The starting design is a 72-residue minibinder directed at a GIY-YIG domain-containing protein from a viral metagenome.

Target sequence: MVCSKCKQPGHNVTSCNMVSPMTEPTYVPPEKKENTYYCYFLGQHNNWNGQTYNGYTTNLKRRLRQHNGEIKGGAWATTAKDNGSWSFIAVLTSSSWQSISRAMACEWNCRYPTRKKPRPKIYAGSEGRINSLSEIFTHIKDDVRLYIHPEFYDQSVNLNLPSHVTLCTNLDELSNK

Starting binder: QRWRRLSEEEQAAVFRDVMEAYQADDPLEIQFDMFSYMYRKMFGLGDEPDPELDAELRAQLKRGVEEWPLIQ

Predicted structure:
Amino acid sequence: MVCSKCKQPGHNVTSCNMVSPMTEPTYVPPEKKENTYYCYFLGQHNNWNGQTYNGYTTNLKRRLRQHNGEIKGGAWATTAKDNGSWSFIAVLTSSSWQSISRAMACEWNCRYPTRKKPRPKIYAGSEGRINSLSEIFTHIKDDVRLYIHPEFYDQSVNLNLPSHVTLCTNLDELSNK
Amino acid sequence: QRWRRLSEEEQAAVFRDVMEAYQADDPLEIQFDMFSYMYRKMFGLGDEPDPELDAELRAQLKRGVEEWPLIQ
Repeated sequence: MVCSKCKQPGHNVTSCNMVSPMTEPTYVPPEKKENTYYCYFLGQHNNWNGQTYNGYTTNLKRRLRQHNGEIKGGAWATTAKDNGSWSFIAVLTSSSWQSISRAMACEWNCRYPTRKKPRPKIYAGSEGRINSLSEIFTHIKDDVRLYIHPEFYDQSVNLNLPSHVTLCTNLDELSNK
Repeated sequence: QRWRRLSEEEQAAVFRDVMEAYQADDPLEIQFDMFSYMYRKMFGLGDEPDPELDAELRAQLKRGVEEWPLIQ
């Protein structure tokens, strides 16, 4: 007996809940040049030593609301945990980022500051993620504006940032636009 | 919305964009890890091991590197 689910012979249709397990690969077209792309880090303002997250977006305000469960579309890792406490701890942007591919490459380097798995435990937590920026910027050559959450300002002055990285204030103004 | 597999030209453009961001002085294994991550996210693929996909992506990366001018 072969099930219409088609994965295996030997089971009946009543146990088949088959949607094609492989979706066809699809190219996502680059967004038009008029978008601003951001790479960001999240920490939990009720527990800075807790879990962190990093991602990319074209809309910081909407993305934060999604992560905090205020609107649909949040990431599984952030919405499946204690949500409602996520805050941006750092945001990166560059006027040279004219495609989503550049932001995605930046996101990968942020996820793996040593460019190896796993991310070292010294980079865990919000303070660790901020400390990792020094190593991240040894790999990212774009002219980047870096915005740091006020809680980490004293720490950020000790970062070893190369000259193509500009440390900026007013993360809250950026993330509310 | 789902997107079809990239054409050879689209793959080359993605590869070129990535390589311009990082100047192609990295070891190929580092380049492969980043390219594979980006490819999987572009196509909505998971992180599960897939040796056949990995072999294909390594071949694409190798061909893209060979088509660029020699690195001085």

The binder lays its second helix, through D33, M34, Y37, M38, K41 and M42, against a target helix bearing S101, M104, A105, E107 and W108. At the edges, binder D17 reaches target S99 and R102, while binder D26 and I30 meet target R115. All structures and binding effects here are computed, not measured. Each round makes swaps in the incumbent, the best design so far.

Round 1 pairs Y37I with M42K. Binder Y37 hydrogen-bonds to target E107 and rests against W108; binder M42 lies on target S101 and M104. The substitutions sharply reduce predicted affinity. No reliable pose emerges, and either the lost ring or the added charge could be responsible.

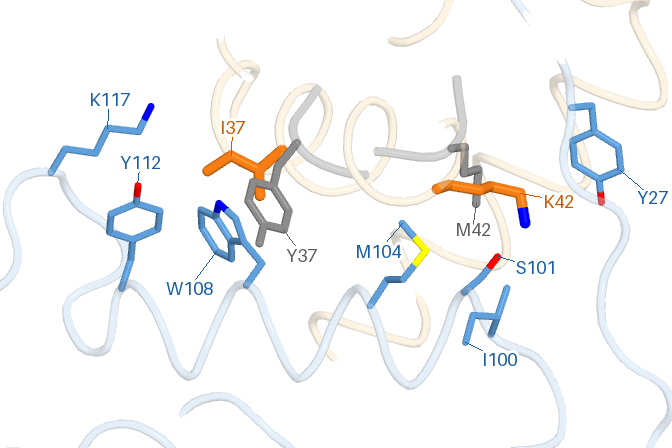
Y37I and M42K overlaid on the incumbent's pose, with old side chains gray, new ones orange, and target residues, including S101, M104 and W108, blue. The close-ups each come from a single predicted structure, whose polar contacts are dashed; some don't hold up in repeat predictions, and the text doesn't count them.

Round 2 combines Y37I with W3M, in a binder loop that makes no steady target contact. The variant is predicted to bind far more loosely, and cannot be placed with confidence. As the swap shared by both rounds, Y37I is the suspect: a short, branched side chain probably covers target W108 poorly.

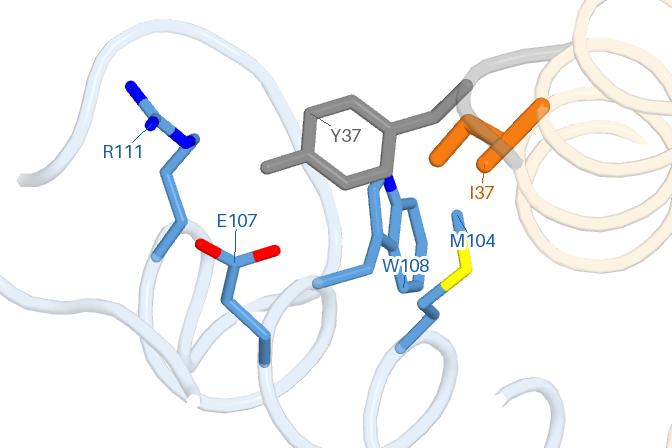
Y37I overlaid on the incumbent's pose, near target E107 and W108.

Round 3 tries Y37F with K41I. Binder K41 touches target M104 and forms a salt bridge with E107. Predicted binding deteriorates greatly, leaving no dependable pose. Both swaps remove a polar link to target E107, but their effects cannot be separated here.

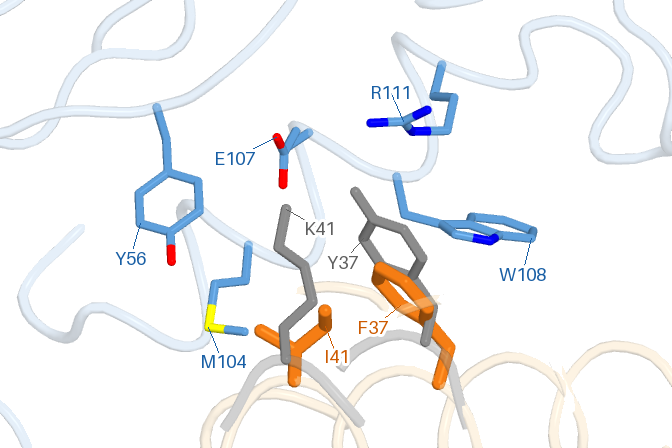
Y37F and K41I overlaid on the incumbent's pose, near target M104, E107 and W108.

Round 4 builds D17S and M34A into the incumbent. Binder D17 hydrogen-bonds to target S99, and binder M34 sits against target A105 and W108. The variant is the weaker predicted binder, with an uncertain placement. Shortening both side chains plausibly leaves too little contact.

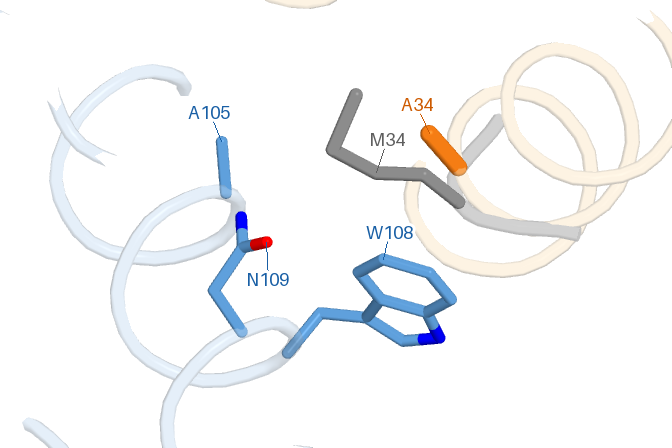
M34A overlaid on the incumbent's pose, near target A105 and W108.

Round 5 makes one swap, A21N, where the binder's first helix just grazes target R102. It reduces predicted affinity, and the pose becomes unreliable. So faint a contact explains little, though asparagine suits a helix less well than alanine does.

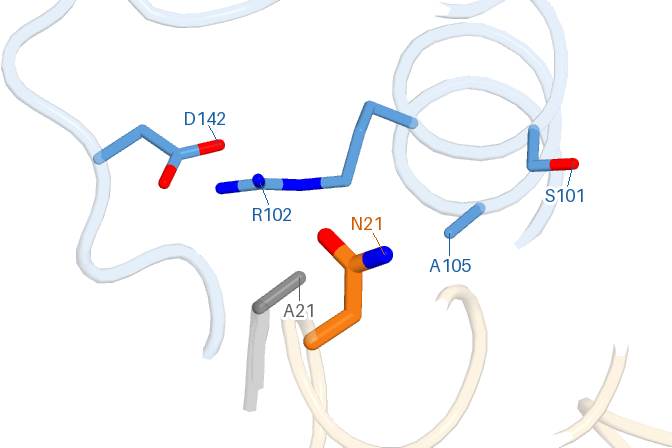
A21N overlaid on the incumbent's pose, near target S101 and R102.

Round 6 returns to the alanine beside target R102 and the methionine on target M104, with A21D and M42Q. Modelled binding is much looser, again without a trustworthy pose. Both positions may dislike polar side chains, although the M42 swaps have only been seen in pairs.

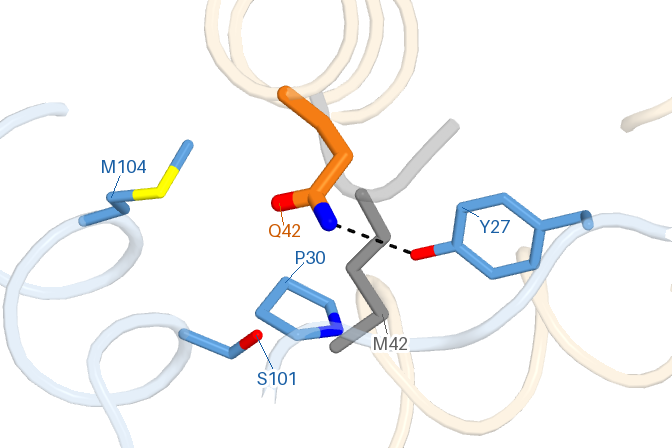
M42Q near target S101 and M104.

Round 7 introduces R2H and M38I. Binder R2 has no lasting contact, while M38 lies across target S101, M104 and A105. Predicted binding improves, and both swaps enter the incumbent. The pose shifts, with I38 against target M104 and A105 and H2 still unengaged. A less flexible hydrophobic side chain may suit this patch, but M38I is not tested alone.

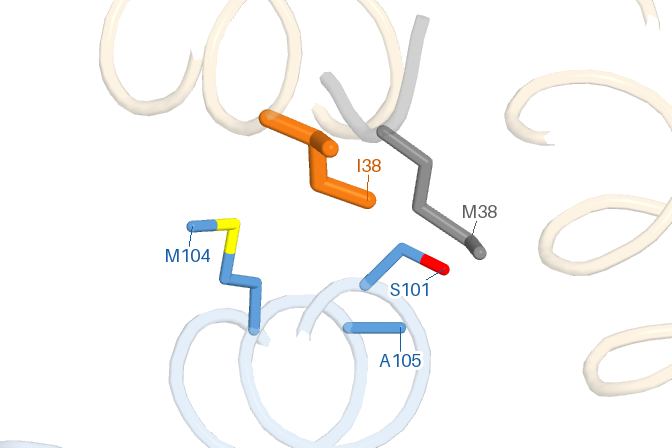
M38I near target S101, M104 and A105.

Round 8 adds E8P and Y37F. Binder E8 makes no steady contact; Y37 now touches target E107, W108 and R111, hydrogen-bonding to E107 and R111. This variant is the stronger predicted binder, and both swaps are kept. In a shifted pose, F37 touches the same three residues, binder I38 reaches target S101, and binder K41 gains a salt bridge to target E107. P8 remains unengaged. The ring seems to matter more than its hydroxyl, which casts suspicion on K41I in round 3.

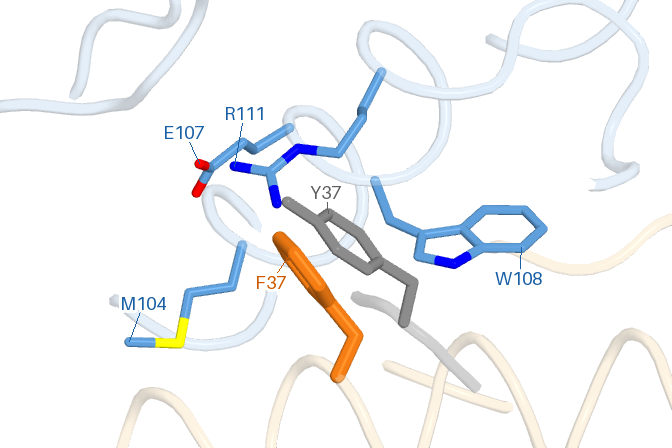
Y37F near target E107, W108 and R111.

Round 9 pairs F37Q, at the ring lying on target E107, W108 and R111, with Q72K at the binder's unengaged C-terminus. The substitutions greatly reduce predicted affinity, and no convincing pose is found. Loss of the aromatic surface is the likelier cause.

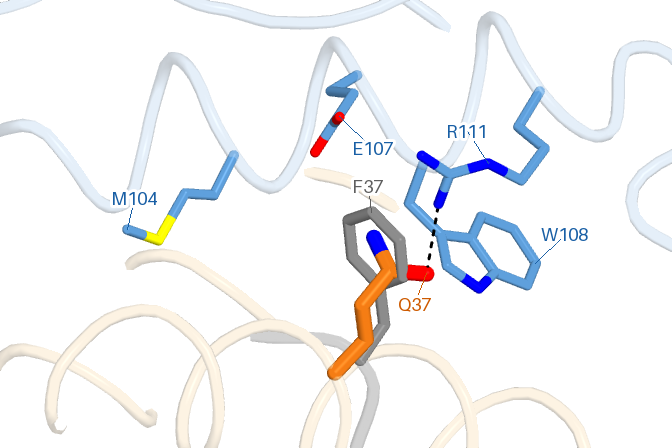
F37Q near target E107, W108 and R111.

Round 10 tests K41R. The binder's lysine touches target Y56 and M104 and pairs with E107, close to the positive R111. The variant is predicted to be looser than the incumbent. Arginine keeps the salt bridge but loses target Y56, and the pose shifts, giving binder D33 polar links to target W108 and K117. The bulkier head group may fit poorly, so conserving charge is not enough.

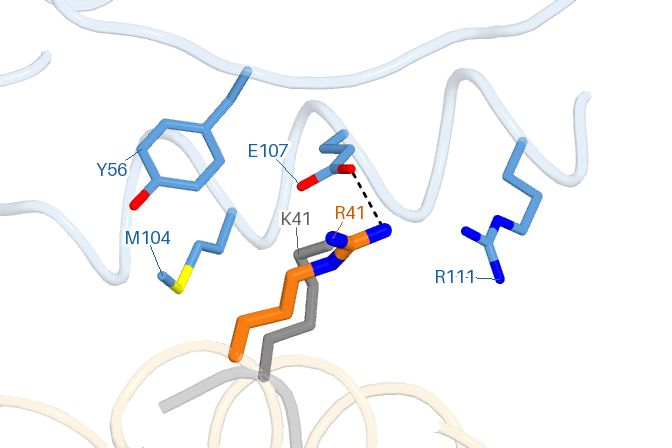
K41R near target Y56, M104, E107 and R111.

Round 11 makes Q31D, in a binder loop position with no steady target contact. Predicted binding improves greatly, and the swap is carried forward. D31 forms a salt bridge with target K116. As the pose shifts, binder A21 meets target S101 and binder Y22 meets target A105 and W108, while binder D17 loses its hydrogen bonds to target S99 and S101, and binder D26 its bridge to target R115. An acid beside this basic target loop probably favors the new seating.

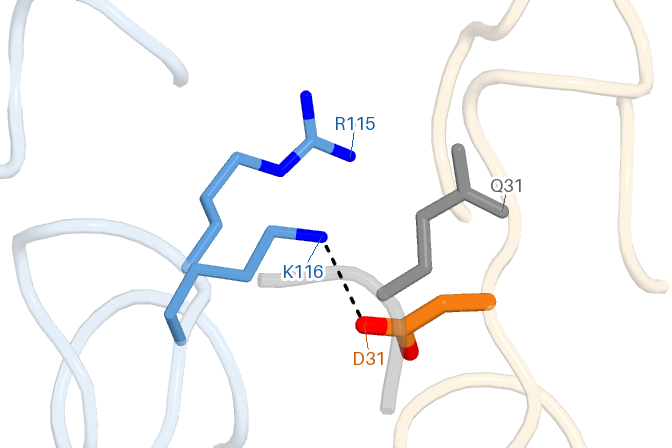
Q31D near target R115 and K116.

Round 12 combines Y22F and E29V. Binder Y22 rests on target A105 and W108, and binder E29 only brushes target R115. The variant is predicted to be neither stronger nor weaker, so the incumbent stays. Both contacts persist, suggesting that neither the hydroxyl nor this acid contributes much.

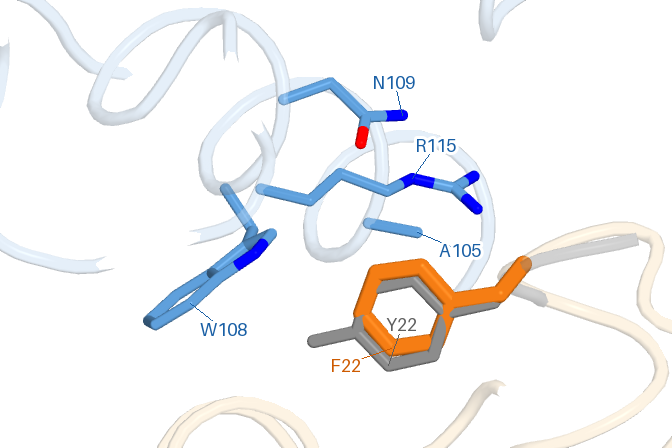
Y22F near target A105 and W108.

Round 13 joins Y22F to F37A, changing two binder rings that touch target W108; F37 also contacts target E107. The substitutions strongly reduce predicted affinity. A37 retains only W108, and the pose shifts, bringing binder L6 and E10 to target T26 but breaking the bridge from binder D31 to target K116. Since Y22F was tolerated before, F37A is the probable cause.

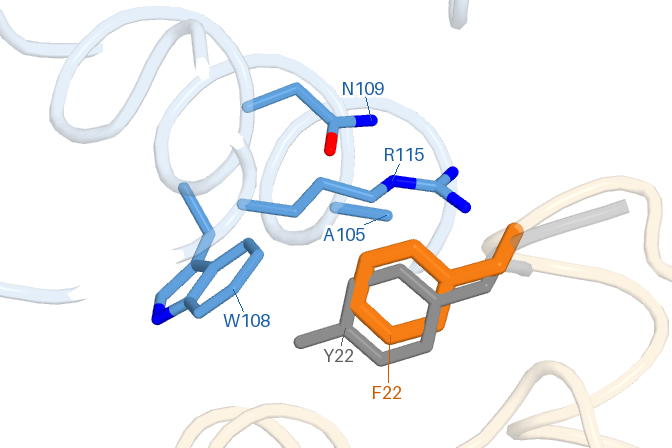
Y22F near target A105, W108 and R115.

Round 14 reverses a charge with K41E, where the binder's lysine touches target Y56 and M104 and bridges to E107. Modelled binding is on par with the incumbent, which is retained. E41 sits near the like-charged E107, but keeps M104 and hydrogen-bonds to Y56; binder A21 and Q23 gain hydrogen bonds to target R102. These gains may compensate, and the salt bridge appears dispensable.

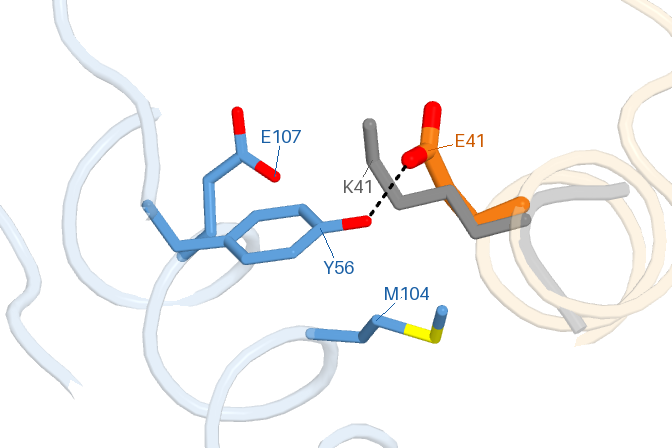
K41E near target Y56, M104 and E107.

Round 15 tries E20D, at a glancing contact with target R102, and F37E, at the ring against target E107 and W108. Predicted binding deteriorates severely, with no credible pose. F37E probably dominates, since it both removes the ring and brings an acid toward target E107.

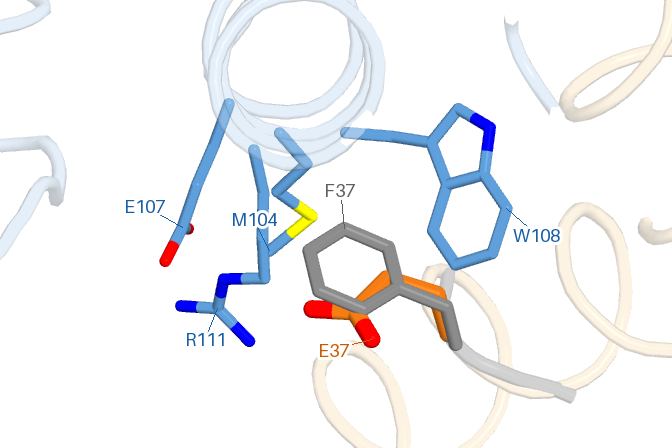
F37E overlaid on the incumbent's pose, near target E107 and W108.

Round 16 builds Q23F into a binder loop. The glutamine touches target R102, makes a backbone hydrogen bond with K141, and hydrogen-bonds to D142. The variant is by far the weaker predicted binder. F23 lies against all three and target I140, but the hydrogen bonds vanish, as does the bridge from binder D31 to target K116. Hydrophobic bulk seems a poor substitute for polar pairing at this charged site.

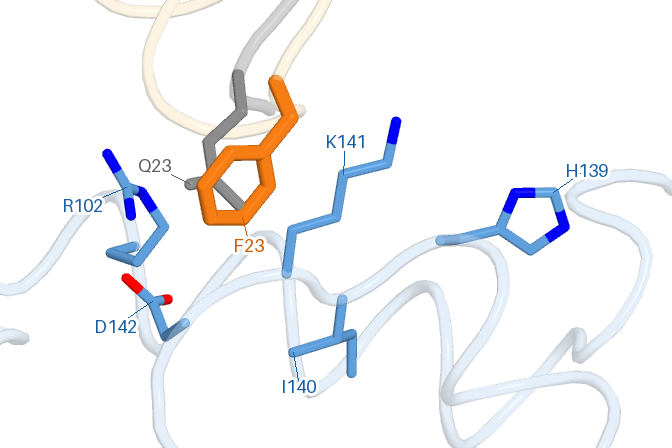
Q23F near target R102, I140, K141 and D142.

The best design is that of round 11, carrying R2H, E8P, Q31D, Y37F and M38I. It is predicted to bind far better than the start, with a confidently modelled interface.

Final binder: QHWRRLSPEEQAAVFRDVMEAYQADDPLEIDFDMFSFIYRKMFGLGDEPDPELDAELRAQLKRGVEEWPLIQ

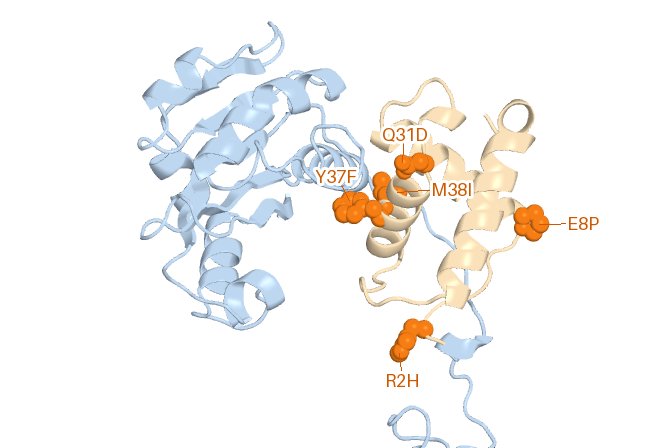
The final complex, with the target pale blue, the binder pale orange, and side chains that differ from the start as orange spheres.

The predictions favor a hydrophobic center over target M104, A105 and W108. Binder position 37 wants an aromatic ring, as every variant without one fares far worse. Around it sit isoleucine at 38, methionine at 34, and tyrosine or phenylalanine at 22. Binder E10, A13, V14, D17 and F43 also gather around target Y27, a contact the swaps leave largely untested.

At the rim, the predictions favor aspartate at binder position 31 for target K116, and glutamine at 23 for target K141 and D142. Position 41 accepts lysine or glutamate, both of which reach target Y56 and M104. They argue against arginine at 41, phenylalanine at 23 and asparagine at 21 and, less certainly because the swaps came in pairs, against isoleucine at 41, alanine at 34 and polar replacements for M42.